# Mutating a nanobody against an acyl carrier protein

A tyrosine sits in a loop between hydrophobic residues, on a surface otherwise rich in acidic side chains. That surface belongs to the target, an acyl carrier protein from Actinomycetes, and the binder is a nanobody. All structures and outcomes here are computed predictions, judged at the interface rather than measured.

Target sequence: MSTEPTEAPARDEVESTVHRLLAEILYVEPEEVDLETGFIDLGLDSILAVEYVAQLKSELGVSETIEELHDLGTPRALVDHILAESAAA

Starting nanobody: QVQLQESGGGLVQAGGSLRLSCAASGSISSFLRMDWDRQAPGKQRELVATILRTGSIKYADSVKGRFTISRDNAKNTVYLQMNSLKPEDTAVYYCNALERLSFRYIEEYWGQGTQVTVSS

Predicted complex (target, then binder):
Amino acid sequence: MSTEPTEAPARDEVESTVHRLLAEILYVEPEEVDLETGFIDLGLDSILAVEYVAQLKSELGVSETIEELHDLGTPRALVDHILAESAAA
Amino acid sequence: QVQLQESGGGLVQAGGSLRLSCAASGSISSFLRMDWDRQAPGKQRELVATILRTGSIKYADSVKGRFTISRDNAKNTVYLQMNSLKPEDTAVYYCNALERLSFRYIEEYWGQGTQVTVSS
């Protein structure tokens, strides 16, 4: 169970990172963010999304584009997408 | 309701400098971002510079290396230092900000604009 992720991060690590970065960028309390609330409803506009995508790349090594982020729509969909891409790699 | 007021515009010769200020009527520490936009006659408004709450800064390509955005939270003010001005920089410059008022409520503020005119 407690193994160092070297290639594929665990779901809880991806969820935690996605959640924390979003809360930091959008200036909300982490406990107020749920993974089902849409990015647009949370206030993640294209300018803020540039920063979010950069932080996701920095911490998780993912290469999501802003268009992909918009299409996914929610933090839950983003987490699922990241995990699916990690498993395929 | 926060109000934004731009100042520091004017007439300047090419190669000159101006410093724009955007003073907020309240605290800016909770703003998600503050921007400078500009609109020249007959053109679409364009983003010039932005500073995020996180400290990240972005510039339009046309102004990189010449313009610098900064903020002073104690004075509730954002600045745009404009150096090496060109006639193409002539426009009305607007301050814009995005503030989270609650979990589900975000407010956008715009200033009235300040004219910058760069003569050749």

Residues are numbered sequentially along each chain, not by an antibody scheme. Every mutation is in the nanobody, and each design is built on and compared with the best design so far.

At the start, the nanobody's CDR1 lies against target Y27 and the helical residues L26, I47 and L48. CDR2 reaches target I25, Y27 and E51, while CDR3 covers the target's surface around V28, E32 and L42.

## Design 1: T50W and R100Y

In CDR2, T50 only grazes target I47. In CDR3, R100 hydrogen-bonds to the backbone of target L26 and L42 and rests against V28.

I'd call T50W with R100Y a heavy loser for predicted binding, and both are dropped. No reliable complex emerges. Tryptophan may be too bulky, or tyrosine may fail to replace arginine's hydrogen bonds; the pair cannot separate these explanations.

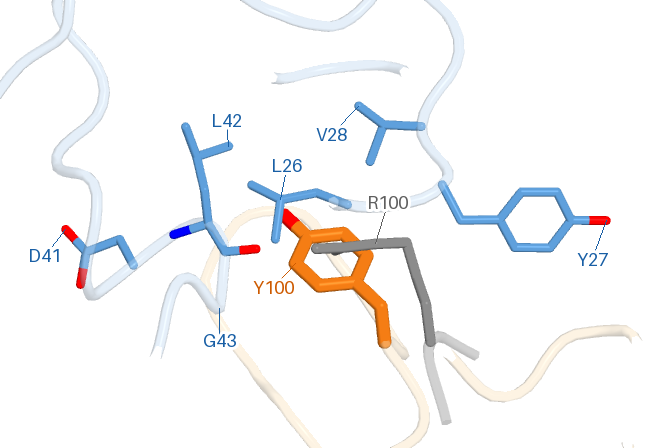
R100Y overlaid on the earlier pose near target L26, V28 and L42, with the old side chain gray, the new one orange and target residues blue. These views use one predicted model apiece and draw its polar contacts as dashes; a bond that most other predictions lack is treated as absent in the text.

## Design 2: R100T

This design changes only R100, the CDR3 link to the backbone of target L26 and L42.

Our model suggests that R100T severely hinders recognition, so arginine stays. The variant has no dependable pose. Arginine's long side chain ends in several hydrogen-bond donors suited to backbone carbonyls, and threonine probably cannot reach them.

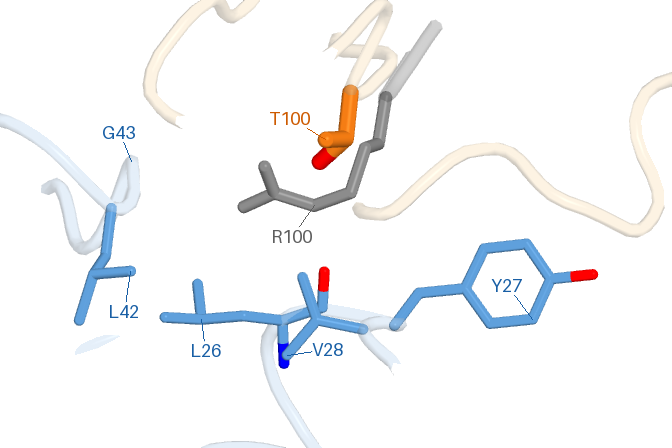
R100T overlaid on the earlier pose near target L26, V28 and L42.

## Design 3: R53I

R53 of CDR2 lies against the ring of target Y27.

For R53I, the predicted binding is greatly weakened, and the mutation is discarded. The nanobody finds no convincing placement. Arginine's flat, charged tip may suit an aromatic ring on an acidic surface better than a short, branched hydrocarbon does.

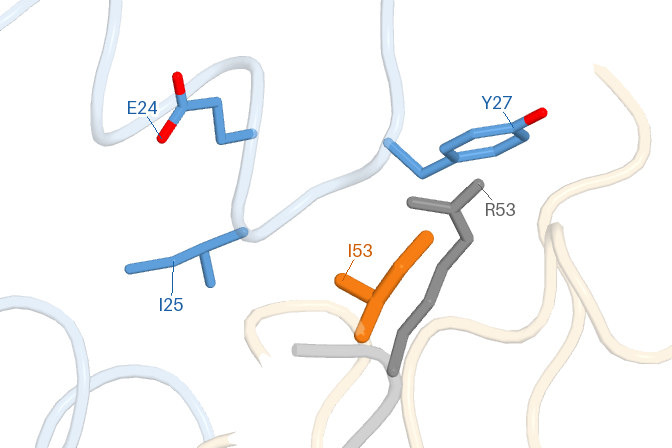
R53I beside target E24, I25 and Y27.

## Design 4: I57T and E108Q

Neither I57 in CDR2 nor E108 in CDR3 touches the target consistently.

The double mutant shows diminished binding in the prediction and is set aside. The new residues make no lasting contact either, but binder R33 loses its packing against target L48. An indirect shift in the loops could be responsible.

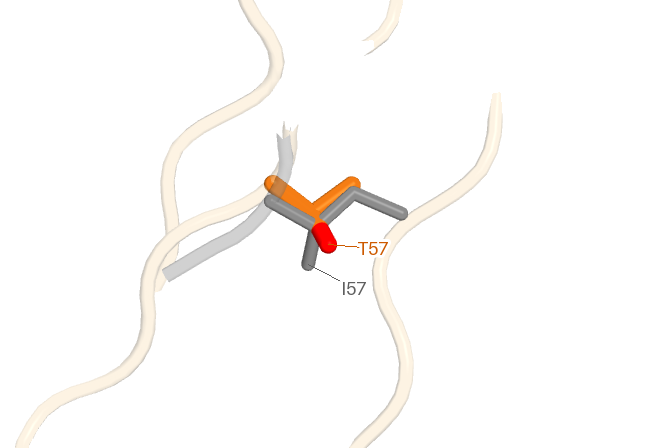
I57T, with no target residue close enough to be drawn.

## Design 5: L32F and R33K

Both positions are in CDR1. L32 nestles against target L26, Y27 and L48, while R33 forms a salt bridge with target D45 and leans on I47 and L48.

Together, L32F and R33K are expected to make a much looser binder, and neither is kept. No trustworthy pose is found. Phenylalanine may crowd the hydrophobic patch, or lysine may keep the charge without reproducing arginine's reach and shape.

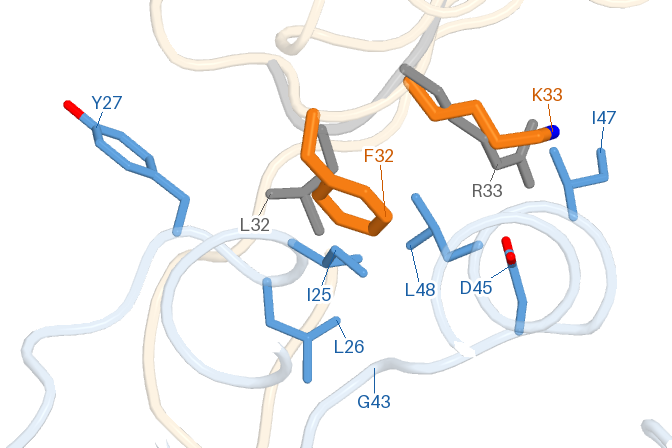
L32F and R33K overlaid on the earlier pose near target L26, Y27, D45, I47 and L48.

## Design 6: T54I and L98K

T54 in CDR2 touches target I25, and L98 in CDR3 brushes target D45 and L48.

I'd call this pair a major loser for modelled binding, so the starting design stands. The complex cannot be placed with confidence. Lysine may be unwelcome beside the hydrophobic L48 despite the nearby acid, although isoleucine could also be at fault.

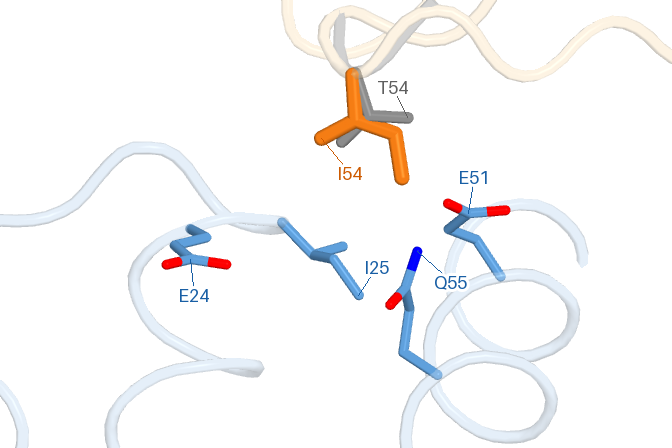
T54I overlaid on the earlier pose near target E24, I25, E51 and Q55.

## Design 7: F103Y

F103 in CDR3 packs against target V28, E32, V33 and L42.

Our model suggests that F103Y enhances recognition, making this the best design so far. Tyrosine preserves the packing and adds hydrogen bonds to the backbone of target E32 and D34. Neighbouring binder R104 also gains a hydrogen bond to target T37. The ring probably serves the hydrophobic surface while the hydroxyl satisfies polar backbone at its edge.

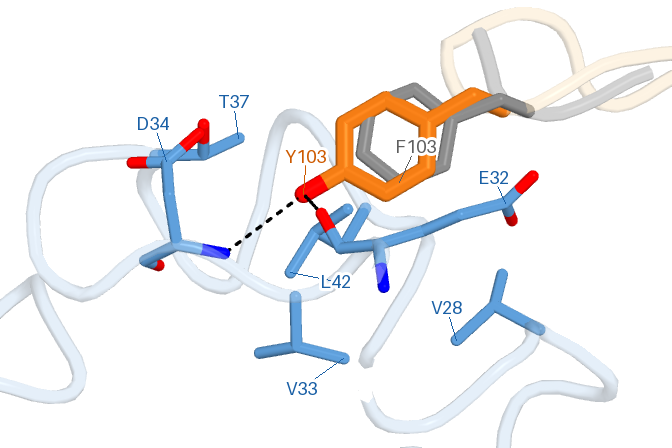
F103Y among target V28, E32, V33, D34 and L42.

## Design 8: T54V and K58R

In CDR2, T54 rests on target I25, and K58 forms a salt bridge with target E51.

With T54V and K58R, predicted binding improves, and both are carried forward. V54 now touches target E24, while R58 keeps the salt bridge and adds packing against target V50. Arginine's broader side chain may explain the gain, but neither mutation is tested alone. Valine's acceptance also argues against hydrophobicity at position 54 as the problem in design 6.

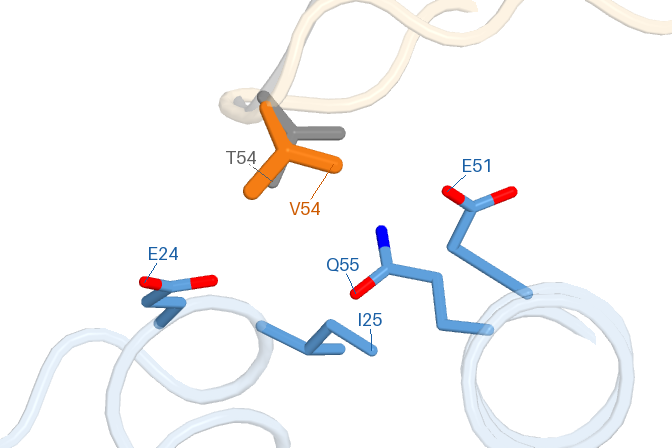
T54V near target E24, I25, E51 and Q55.

## Design 9: R104T

In the best design so far, R104 of CDR3 makes only light contact with target T37 and D41.

The R104T mutant has sharply diminished predicted binding and is rejected. It yields no reliable pose, a larger effect than such faint contacts explain. Losing a positive charge near an acidic surface may contribute.

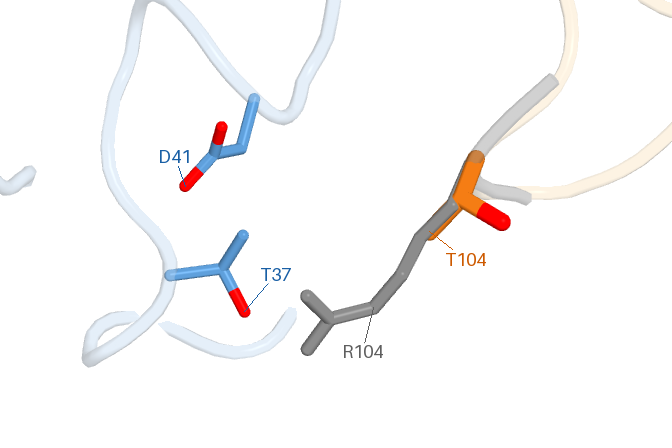
R104T near target T37 and D41.

## Design 10: D35G and Y105H

D35 in CDR1 just reaches target I47, while Y105 in CDR3 has no consistent contact.

D35G with Y105H is expected to make a tighter binder, and this becomes the best design so far. Neither new residue steadily touches the target, so contacts do not account for the gain. Removing an acid that faces a negatively charged protein is one possibility, but the credit belongs to the pair.

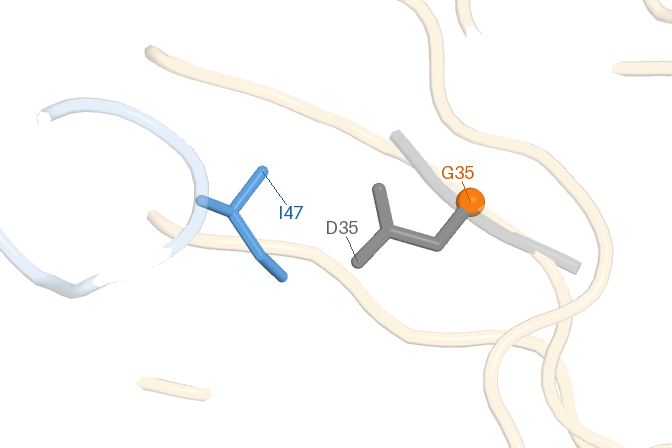
D35G near target I47.

## Design 11: S30R and Y103F

S30 in CDR1 touches target Y27. Y103 in CDR3 hydrogen-bonds to the backbone of target E32 and D34 and packs against E32 and L42.

I'd call this pair about neutral for predicted binding, and it is not adopted. R30 adds a hydrogen bond to target Y27, and binder R53 gains one to the backbone of target E24. Meanwhile, F103 still packs but lacks the tyrosine's hydrogen bonds, and binder R104 loses its bond to target T37. The gains and losses plausibly cancel.

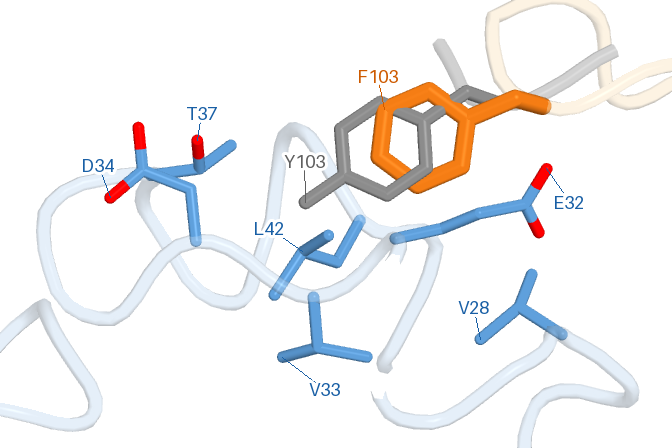
Y103F among target V28, E32, V33, D34 and L42.

## Design 12: L52M

L52 in CDR2 sits against target L48 and E51.

Our model suggests that L52M strongly hinders recognition, so leucine remains. Methionine touches the same residues, leaving the loss unexplained by contacts. Its flexible, unbranched chain may fit less snugly.

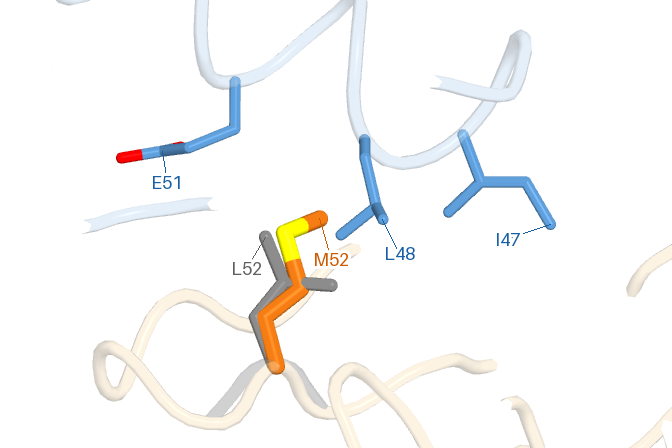
L52M beside target I47, L48 and E51.

## Design 13: R53L and R100Q

R53 in CDR2 lies on target Y27, and R100 in CDR3 bonds to the backbone of target L26 and L42.

For this pair, computed binding is far weaker, and both mutations are dropped. No credible pose results. Glutamine can donate hydrogen bonds but is shorter than arginine and uncharged, while leucine lacks the flat, charged tip. Either could suffice, given designs 2 and 3.

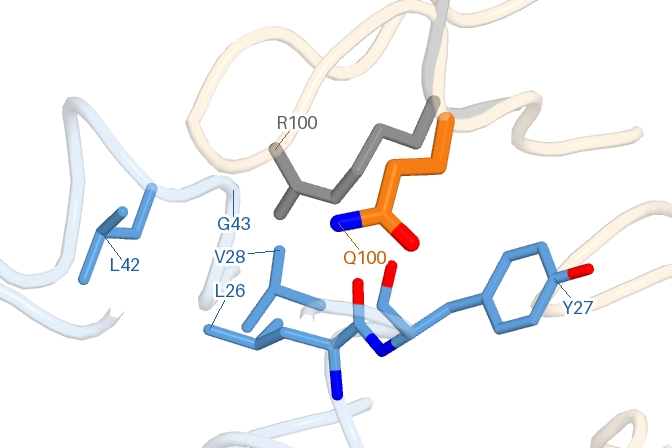
R100Q overlaid on the earlier pose near target L26, V28 and L42.

## Design 14: R53F and Y103E

R53 supplies CDR2's contact with target Y27, and Y103 holds CDR3 against target E32, D34 and L42.

The double mutant shows greatly diminished binding in the model and is not kept. Its placement is unresolved. Glutamate would remove the ring and bring negative charge toward the target's acids. Phenylalanine at 53 may also hurt, since it is flat but uncharged.

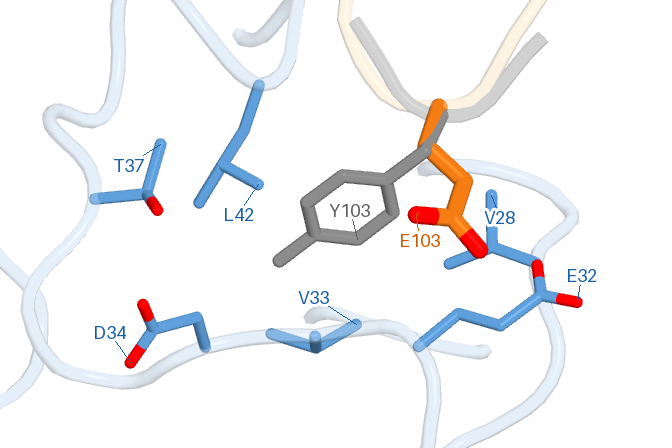
Y103E near target V28, E32, D34 and L42.

## Design 15: S56T and R100H

S56 in CDR2 hydrogen-bonds to target E51, and R100 in CDR3 to the backbone of target L26 and L42.

S56T with R100H is predicted to make a much looser binder, and both are discarded. The nanobody has no well-defined position. Histidine, like the other replacements at 100, lacks arginine's combination of reach and steady charge, so the loss need not come from threonine.

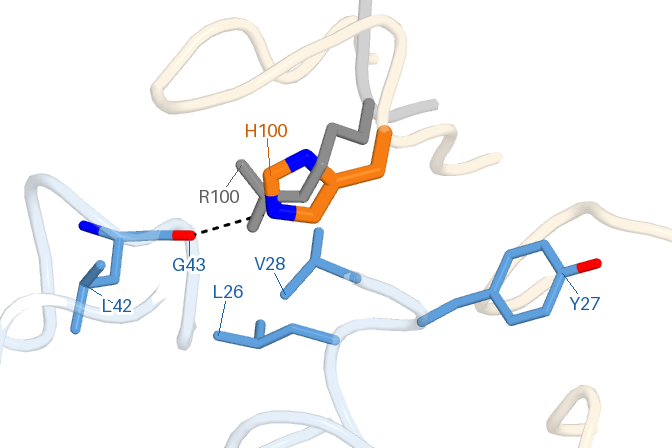
R100H near target L26, V28 and L42.

## Design 16: S56G and Y103D

S56 in CDR2 offers its hydroxyl to target E51, while Y103 in CDR3 bonds to the backbone of target E32 and D34.

I'd call these mutations a substantial loser for predicted binding, and neither is retained. The nanobody moves to a different pose, with G56 skimming target I82, L83 and A84, and D103 close to the like charge of target E59. Losing the hydroxyl and the ring together probably undermines the original arrangement.

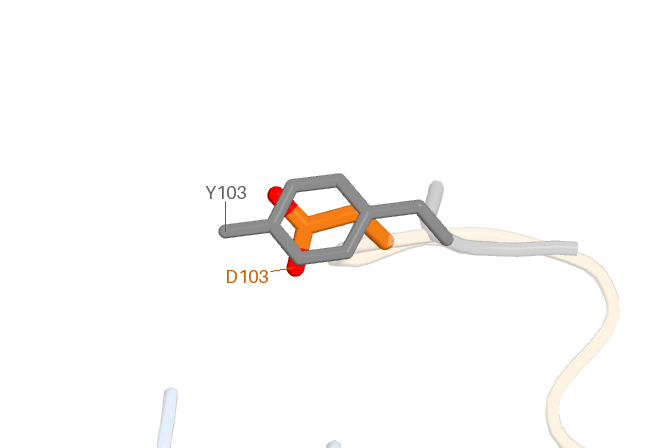
Y103D with the earlier binder overlaid on the variant's pose and no target residue close enough to be drawn.

## Design 17: L32Y and S56R

L32 in CDR1 fits against target L26, Y27 and L48, and S56 in CDR2 bonds to target E51.

Our model suggests that this pair badly hinders recognition, so it is dropped. No dependable complex forms. As in design 5, a ring at 32 may be too large, though arginine could also crowd the space that serine occupies.

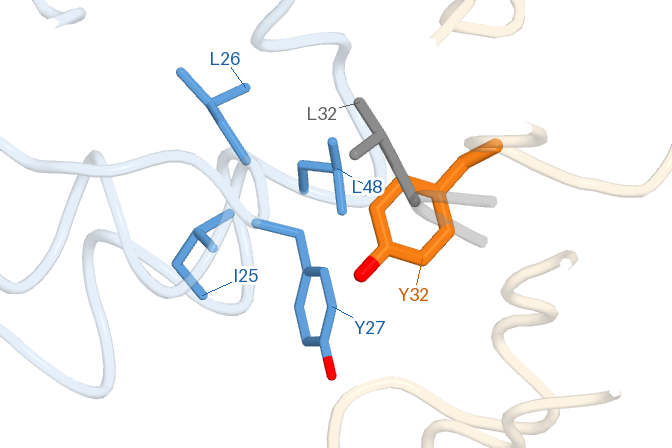
L32Y near target I25, L26, Y27 and L48.

## The resulting nanobody

The overall best is design 10, which carries D35G, T54V, K58R, F103Y and Y105H. Its interface is modelled with confidence, and it is predicted to bind far better than the starting nanobody.

Final sequence: QVQLQESGGGLVQAGGSLRLSCAASGSISSFLRMGWDRQAPGKQRELVATILRVGSIRYADSVKGRFTISRDNAKNTVYLQMNSLKPEDTAVYYCNALERLSYRHIEEYWGQGTQVTVSS

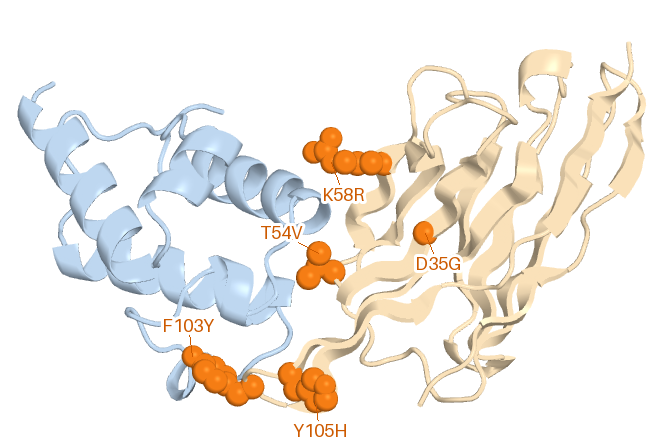
The whole final complex, with the target pale blue, the binder pale orange and side chains that differ from the start shown as orange spheres.

## What this target wants

The predictions favor arginine at binder position 100 to reach the backbone of target L26 and L42, at 53 to lie on target Y27, and at 104 near target T37. At 103 they favor tyrosine, whose ring packs against target L42 while its hydroxyl meets the backbone of E32 and D34. Leucine is preferred at 52, against target L48. Single mutations support each of these choices.

Paired mutations give less certain support for binder L32 on the target's hydrophobic patch, R33 opposite target D45, S56 beside target E51 and R58 against target V50. The same caution applies to V54, G35 and H105.

The predictions argue against replacing the interface arginines, putting an acid at 103 or a ring at 32, and assuming that a similar side chain will fit, as with methionine at 52. Overall, they favor well-fitted hydrophobic contacts surrounded by positive charges and hydrogen-bond donors that can reach the target's acids and exposed backbone.